# Mutating a minibinder against a putative Fis-like DNA-binding protein

The target is a putative Fis-like DNA-binding protein from Legionellales.

Target sequence: MNVIDTQTSSQTTKQEQGLQDLVYGLVTRFLAENKGKSIDDLYDMILSEVEPPLLQAVMEKRRGNQLQAAKMLGISRGTIRKKLQRYFGTKYFRLTDE

Starting minibinder: SAADAGLSPAERERAAQRRAFRQTLKQLLLENEFNRAKANGELTLELLADIMDQLRRLIAEAENPAGRRNMEQALREVATNYRILRRSQ

The predicted pose of the binder on its target:
């Protein structure tokens, strides 16, 4: 929590503002530290910090069921399979699920 | 770094940028921890020493000069608070 952080109205918005503030601050500082450098991968840099723990938590909740995990995440089965392979290799793929 | 062996120049630059991005995140989290504890009157010598140790490791690993300068500035601020707290005990 920032020393000068001014919280807005409701309890449900504090957590969203906290993460939103963290992401904004991270990106802002990173761009300032890399002024004058070509940055063409920033969207993926941010997502690659967030997507792995999100996928891991949902896959645990759904006991490895990719279809149920995709439904919970609001993405297609094809999409979740690509992300799971990208971040975790074969961890969530059984030999029979090839 | 050694992990960059076999990468094209573009791939090496992206890998370096990703490492720098992660370092910036670690520094920001340490600063937030420090600022929160300070605002709440919860600073301890143990906490400050731990934060300084982590900042020193980030500085040693830093590949980006602007990022390193920011880390060094943060380290100076935490060290100042350590000295103040130590003197008051």
């Amino acid at each position: 929590m920032n020393v000068i952080d001014t919280q807005t109205s409701s309890q449900t918005t504090k957590q969203e503002q906290g993460l939103q503030d963290l992401v904004y601050g991270l990106v802002t500082r990173f761009l300032a530290e890399n002024k004058g450098k070509s940055i063409d991968d920033l969207y993926d840099m941010i997502l690659s910090e967030v997507e792995p723990p999100l996928l891991q938590a949902v896959m645990e909740k759904r006991r490895g069921n990719q279809l149920q995990a995709a439904k919970m995440l609001g993405i297609s089965r094809g999409t979740i399979r690509k992300k799971l392979q990208r971040y975790f290799g074969t961890k969530y793929f059984r030999l029979t699920d090839e | 770094s050694a992990a960059d062996a076999g990468l094209s120049p573009a791939e090496r630059e992206r890998a370096a940028q990703r490492r720098a991005f992660r370092q910036t995140l670690k520094q920001l989290l340490l600063e937030n921890e420090f600022n929160r504890a300070k605002a709440n009157g919860e600073l301890t010598l143990e906490l400050l020493a731990d934060i300084m140790d982590q900042l020193r490791r980030l500085i040693a690993e830093a590949e980006n000069p602007a990022g390193r300068r920011n880390m060094e500035q943060a380290l100076r601020e935490v060290a100042t608070n350590y000295r103040i707290l130590r003197r008051s005990q």

All structures and changes in binding described here are computed predictions, and none has been checked by measurement.

## 1. N35R

Is binding to the target preserved in the N35R variant?

Prediction: Yes, essentially preserved. N35, on the binder's first helix, only grazes target V3. Arginine brings a positive charge near target R29, but any repulsion seems minor, perhaps because the position is peripheral. The starting sequence remains the working design.

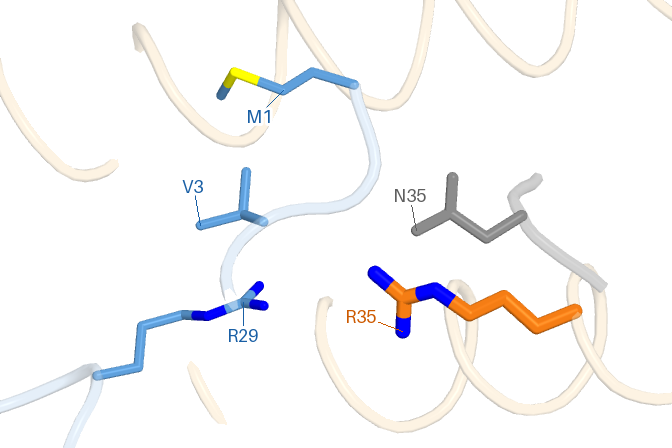
N35R near target M1, V3 and R29, with the old side chain gray, the new one orange and target residues blue. Each close-up shows one of several predicted models, with close polar atoms joined by dashes; the discussion ignores those that don't recur across predictions.

## 2. F21Y

Good or bad for binding: F21Y?

Prediction: Very bad. F21, on the first helix, nestles among target L26, F30, L42, M45, I46 and E49, a mostly hydrophobic patch. With tyrosine, the binder cannot be placed reliably on the target. The added hydroxyl probably lacks room or a good hydrogen-bond partner in these greasy surroundings. F21 stays.

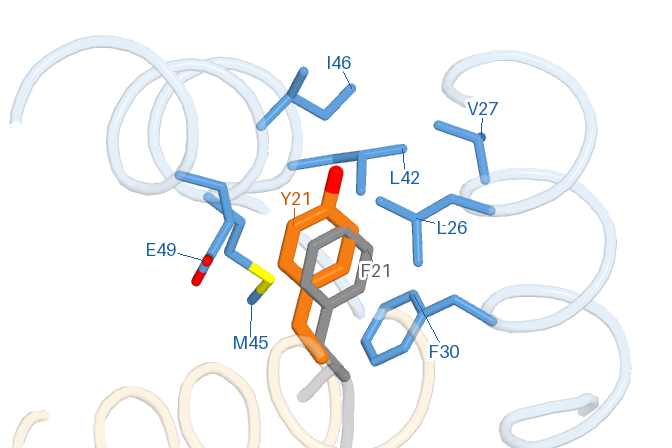
F21Y among target L26, F30, L42, M45, I46 and E49.

## 3. R22Y

Is R22Y likely to make the binder stickier toward the target?

Prediction: No, likely less sticky. R22, on the first helix, forms a salt bridge with target E49. Tyrosine is uncharged and only brushes that glutamate, so the lost charge pairing is the probable cost. The working design keeps R22.

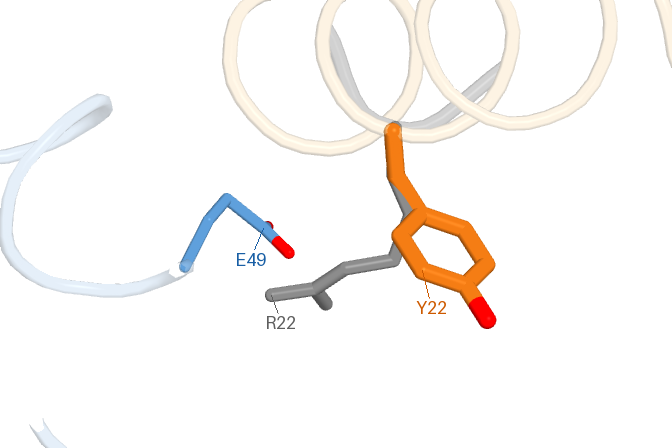
R22Y beside target E49.

## 4. L25V

Is binding to the target preserved in the L25V variant?

Prediction: No, it is reduced. L25, one helical turn beyond F21, rests against target L22 and L26. The shorter valine reaches only L26, and binder L29 also loses its contact with target L22. This hydrophobic stretch appears to need leucine's reach, and L25 is retained.

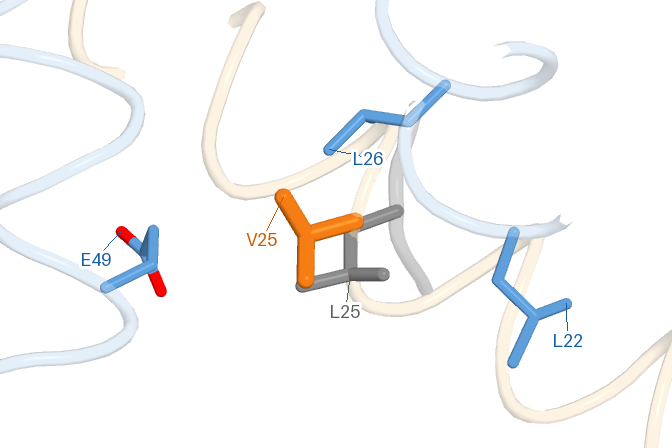
L25V with target L22, L26 and E49.

## 5. R14Y/L28F/N64K

Good or bad for binding: R14Y/L28F/N64K?

Prediction: Very bad. On the working design's first helix, R14 forms a salt bridge with target D40 and leans on D41, while L28 lies against target L26 and R29. Binder N64, in a loop, hydrogen-bonds to target N34 and the backbone of E33.

The variant has no dependable modelled arrangement on the target. Lost charge pairing, a bulky ring and disrupted hydrogen bonds could each contribute, but their effects cannot be separated. All three mutations are dropped.

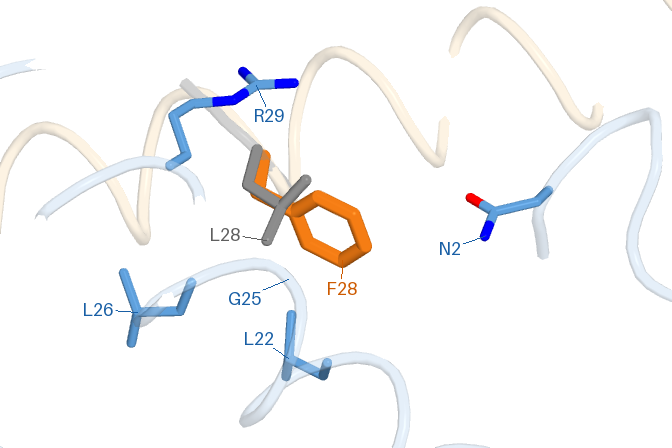
L28F, with the variant laid onto the earlier design's pose, near target L22, G25, L26 and R29.

## 6. R22N/G67Y

Is R22N/G67Y likely to make the binder stickier toward the target?

Prediction: No, likely far less sticky. Asparagine cannot make the salt bridge that binder R22 forms with target E49. Tyrosine puts a large ring on the third helix where G67 just skims target E33, which may cause crowding. How this variant would sit on the target is uncertain, and neither mutation can be blamed alone. Neither is kept.

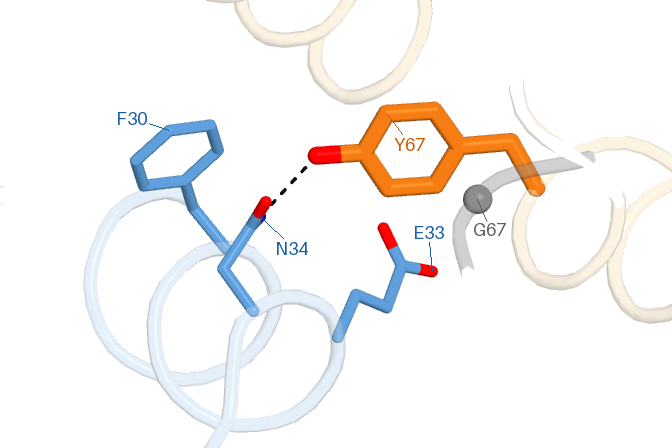
G67Y near target F30, E33 and N34.

## 7. N81T

Is binding to the target preserved in the N81T variant?

Prediction: Yes, essentially preserved. Position 81 is on the binder's third helix, and neither asparagine nor threonine makes lasting contact with the target. Exchanging small polar residues away from the interface plausibly matters little. The working design is unchanged.

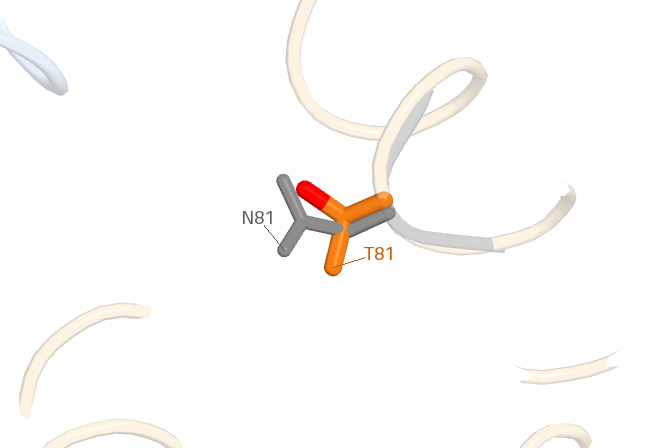
N81T, with the old binder laid onto the new pose and no target residue close enough to be drawn.

## 8. A20L/T24H

Good or bad for binding: A20L/T24H?

Prediction: Very bad. Both positions are on the first helix. A20 lightly touches target F30, while T24 fits against target L26 and R29 and hydrogen-bonds to E33. With both side chains enlarged, no trustworthy complex emerges. Either may hold the helix away from the target, and histidine may miss threonine's hydrogen bond. The pair is discarded.

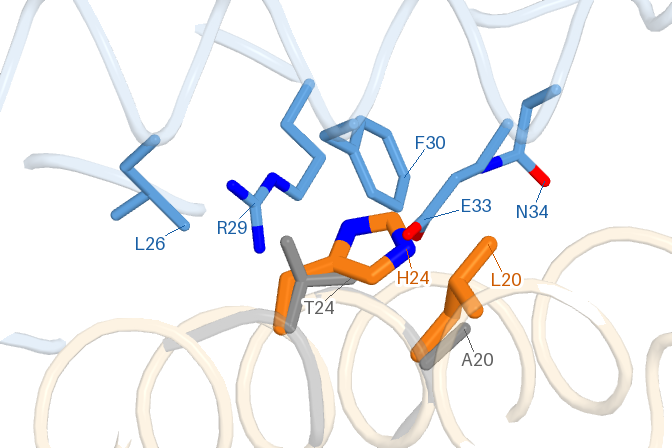
T24H and A20L, with the variant laid onto the earlier design's pose, near target L26, R29, F30, E33 and N34.

## 9. A20G

Is A20G likely to make the binder stickier toward the target?

Prediction: Yes, likely stickier. Binder A20 has only a glancing contact with target F30, and glycine has no persistent contact at all, so the contacts do not explain the gain. Removing the methyl group might let the first helix settle more comfortably beside F30, even though glycine usually destabilizes helices. A20G enters the working design.

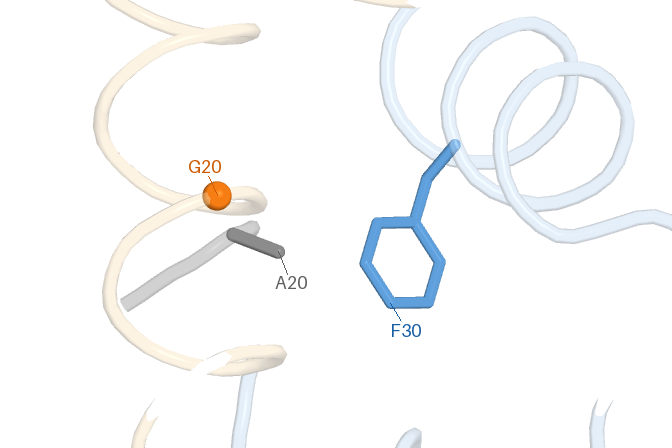
A20G beside target F30.

## 10. Q17E

Is binding to the target preserved in the Q17E variant?

Prediction: No, it is greatly reduced. Q17, on the first helix, hydrogen-bonds to the backbone of S38 in a target loop. Glutamate has nearly the same shape, but it loses that bond and sets a negative charge near target D41. The missing amide donor and repulsion from this acidic region probably both hurt. Q17 stays.

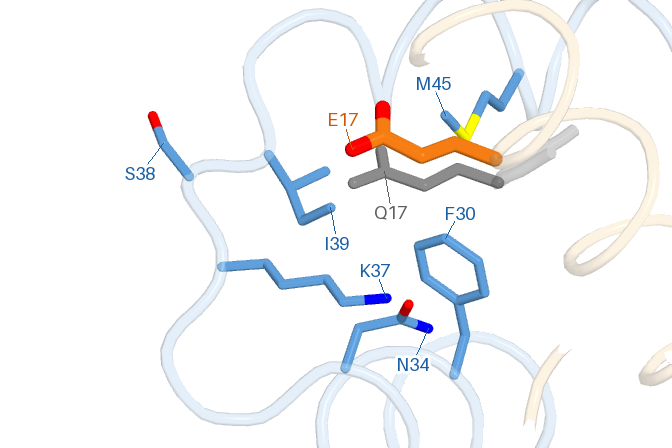
Q17E near target F30, N34, K37, S38, I39 and M45.

## 11. L28I/A39G

Good or bad for binding: L28I/A39G?

Prediction: Neither good nor bad. In the working design, L28 meets target I4, L26 and R29. Isoleucine keeps the latter two and trades I4 for L22, a comparable set of contacts for a similarly sized hydrophobic residue. Farther along the first helix, A39G gives up a faint touch on target K14. The pair is not adopted.

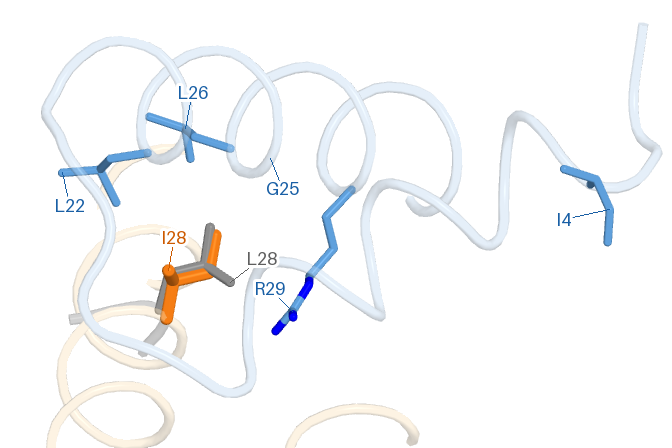
L28I with target I4, L22, G25, L26 and R29.

## 12. F21Y/N35L

Is F21Y/N35L likely to make the binder stickier toward the target?

Prediction: No, likely far less sticky. Tyrosine again replaces binder F21 in the hydrophobic patch around target L26, F30 and I46, while leucine replaces binder N35, which here only grazes target D5. The model finds no convincing placement. F21Y did the same alone in variant 2, so it is the likely cause, and N35L does not rescue it. Both are left out.

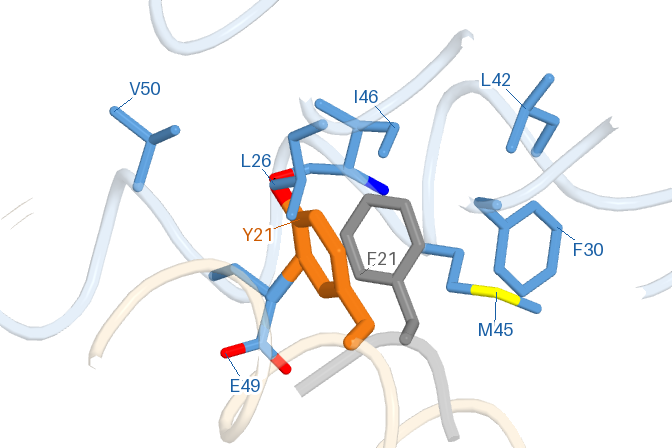
F21Y among target L26, F30, L42, M45, I46, E49 and V50.

## 13. Q27T/A39G

Is binding to the target preserved in the Q27T/A39G variant?

Prediction: Preserved and improved. Both mutations shorten side chains on the first helix. Threonine at 27 brushes target R29 just as glutamine does, and glycine at 39 loses alanine's slight contact with target K14. These contacts offer no explanation for the gain. A39G was also part of the neutral variant 11, but neither mutation has been tried alone. Both join A20G in the working design.

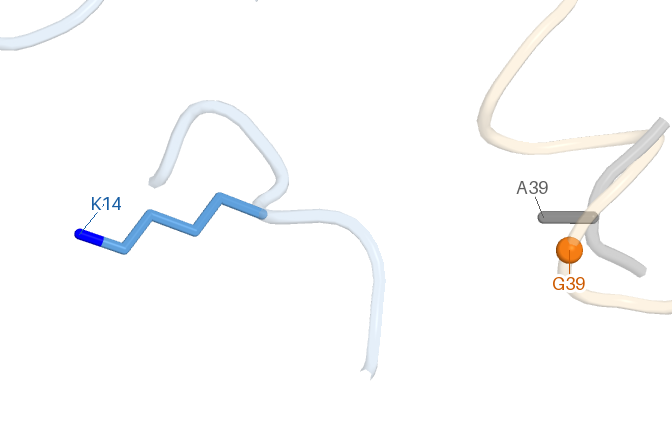
A39G near target K14.

## 14. G20A/N70R/Q73R

Good or bad for binding: G20A/N70R/Q73R?

Prediction: Very bad. On the third helix, N70 hydrogen-bonds to target E33. Arginine loses that bond and lies against target R29, bringing positive charges together. Binder position 73 stays clear of the target before and after. G20A restores a light touch on target F30, and binder T24 gains contact with F30 too.

N70R is a plausible culprit, but G20A also undoes the gain of variant 9, so the loss may be shared. None of the three is kept.

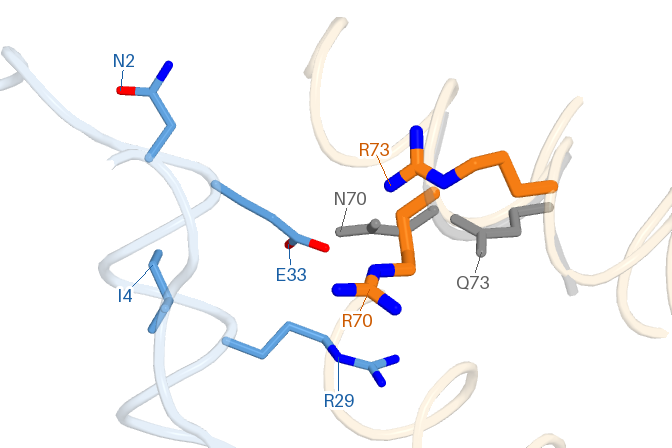
N70R and Q73R with target N2, I4, R29 and E33.

## 15. L28I/E61A/G67A

Is L28I/E61A/G67A likely to make the binder stickier toward the target?

Prediction: Yes, likely stickier. On the third helix, alanine at 67 turns glycine's marginal contact with target E33 into a snug one. Isoleucine at 28 keeps leucine's contacts with target L26 and R29, while position 61, on the second helix, has no regular target contact with either residue. Binder Q17 also gains contact with target F30.

Alanine may fill a small gap at 67 and steady the helix, though no variant isolates its effect. All three mutations pass into the working design.

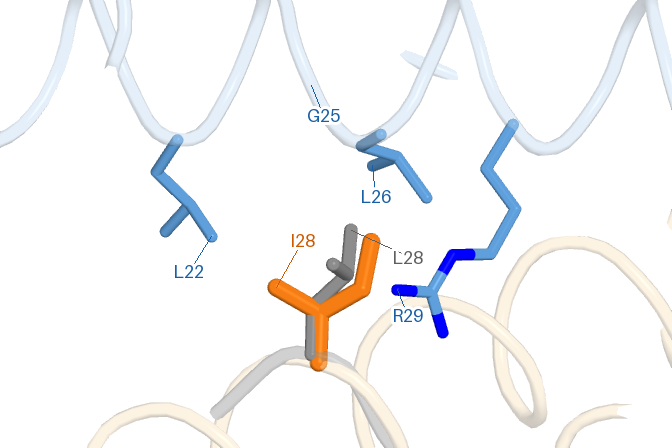
L28I with target L22, G25, L26 and R29.

## 16. F21M/I28V/A66V

Is binding to the target preserved in the F21M/I28V/A66V variant?

Prediction: No, it is reduced. Methionine at 21 still meets target L26, F30 and I46 but loses phenylalanine's contacts with L42, M45 and E49. Valine at 28 keeps target R29 but not L26. On the third helix, valine at 66 rests on target E33 as alanine does. Elsewhere, binder Q17 picks up target M45, and binder L25 loses target E49.

Thinner coverage of the hydrophobic patch probably explains the decline, though it cannot be assigned to one mutation. The working design is unchanged.

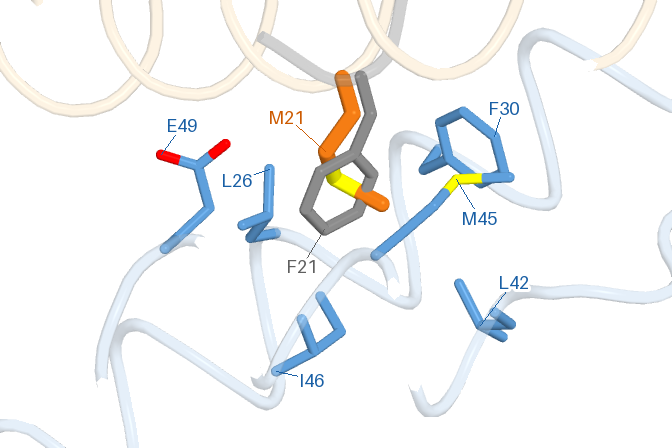
F21M among target L26, F30, L42, M45, I46 and E49.

## 17. A67E

Good or bad for binding: A67E?

Prediction: Bad. Binder A67 sits against target E33. Glutamate maintains the contact but puts two negative charges side by side, and their repulsion is the likely cost. A67 is retained.

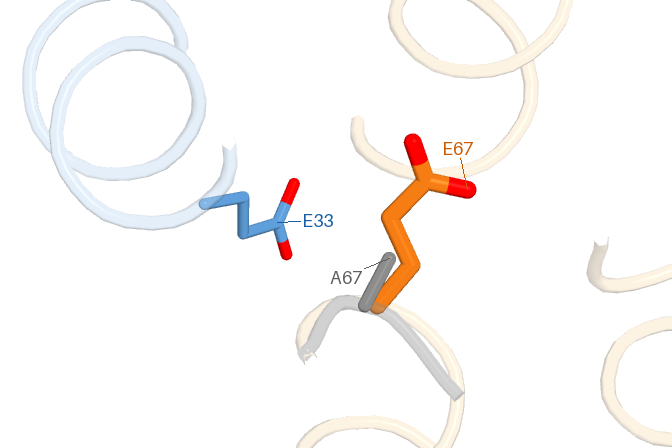
A67E beside target E33.

## The final design

The best design overall is variant 15, which carries A20G/Q27T/L28I/A39G/E61A/G67A. It is predicted to bind far better than the starting minibinder, and its interface is modelled with confidence.

Final sequence: SAADAGLSPAERERAAQRRGFRQTLKTILLENEFNRAKGNGELTLELLADIMDQLRRLIAAAENPAARRNMEQALREVATNYRILRRSQ

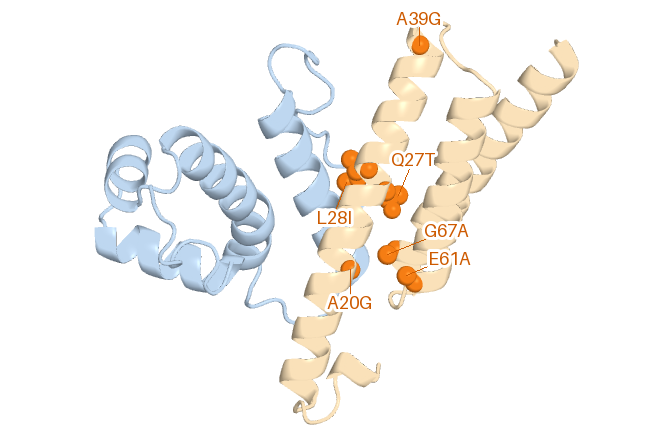
The whole final complex, with the target pale blue, the binder pale orange and side chains that differ from the start shown as orange spheres.

## What does this target want from a binder?

The predictions favor a hydrophobic center on the binder's first helix. Phenylalanine at 21 covers the patch formed by target L26, F30, L42, M45 and I46. Leucines at 25 and 29 reach target L22, and leucine or isoleucine at 28 lies against target L26 and R29.

Around that center, they favor complementary charges and hydrogen bonds. Binder R14 pairs with target D40, R18 with target D41 and D44, R22 with target E49, and E31 with target R29. Neutral binder Q17 bonds to the backbone of target S38, while binder T24, N64 and N70 all hydrogen-bond to target E33. Among these, only 17 and 22 were mutated alone, so the case for the others rests mainly on their modelled contacts.

Small residues are favored beside target F30 and E33: glycine at binder position 20 and, less certainly, alanine at 67. The predictions argue against tyrosine at 21 or 22, valine at 25, and glutamate at 17 or 67, where the target is already acidic. Bulky residues at 20, 24 and 67 and arginine at 70 are also suspect, though they appear only in combined mutations.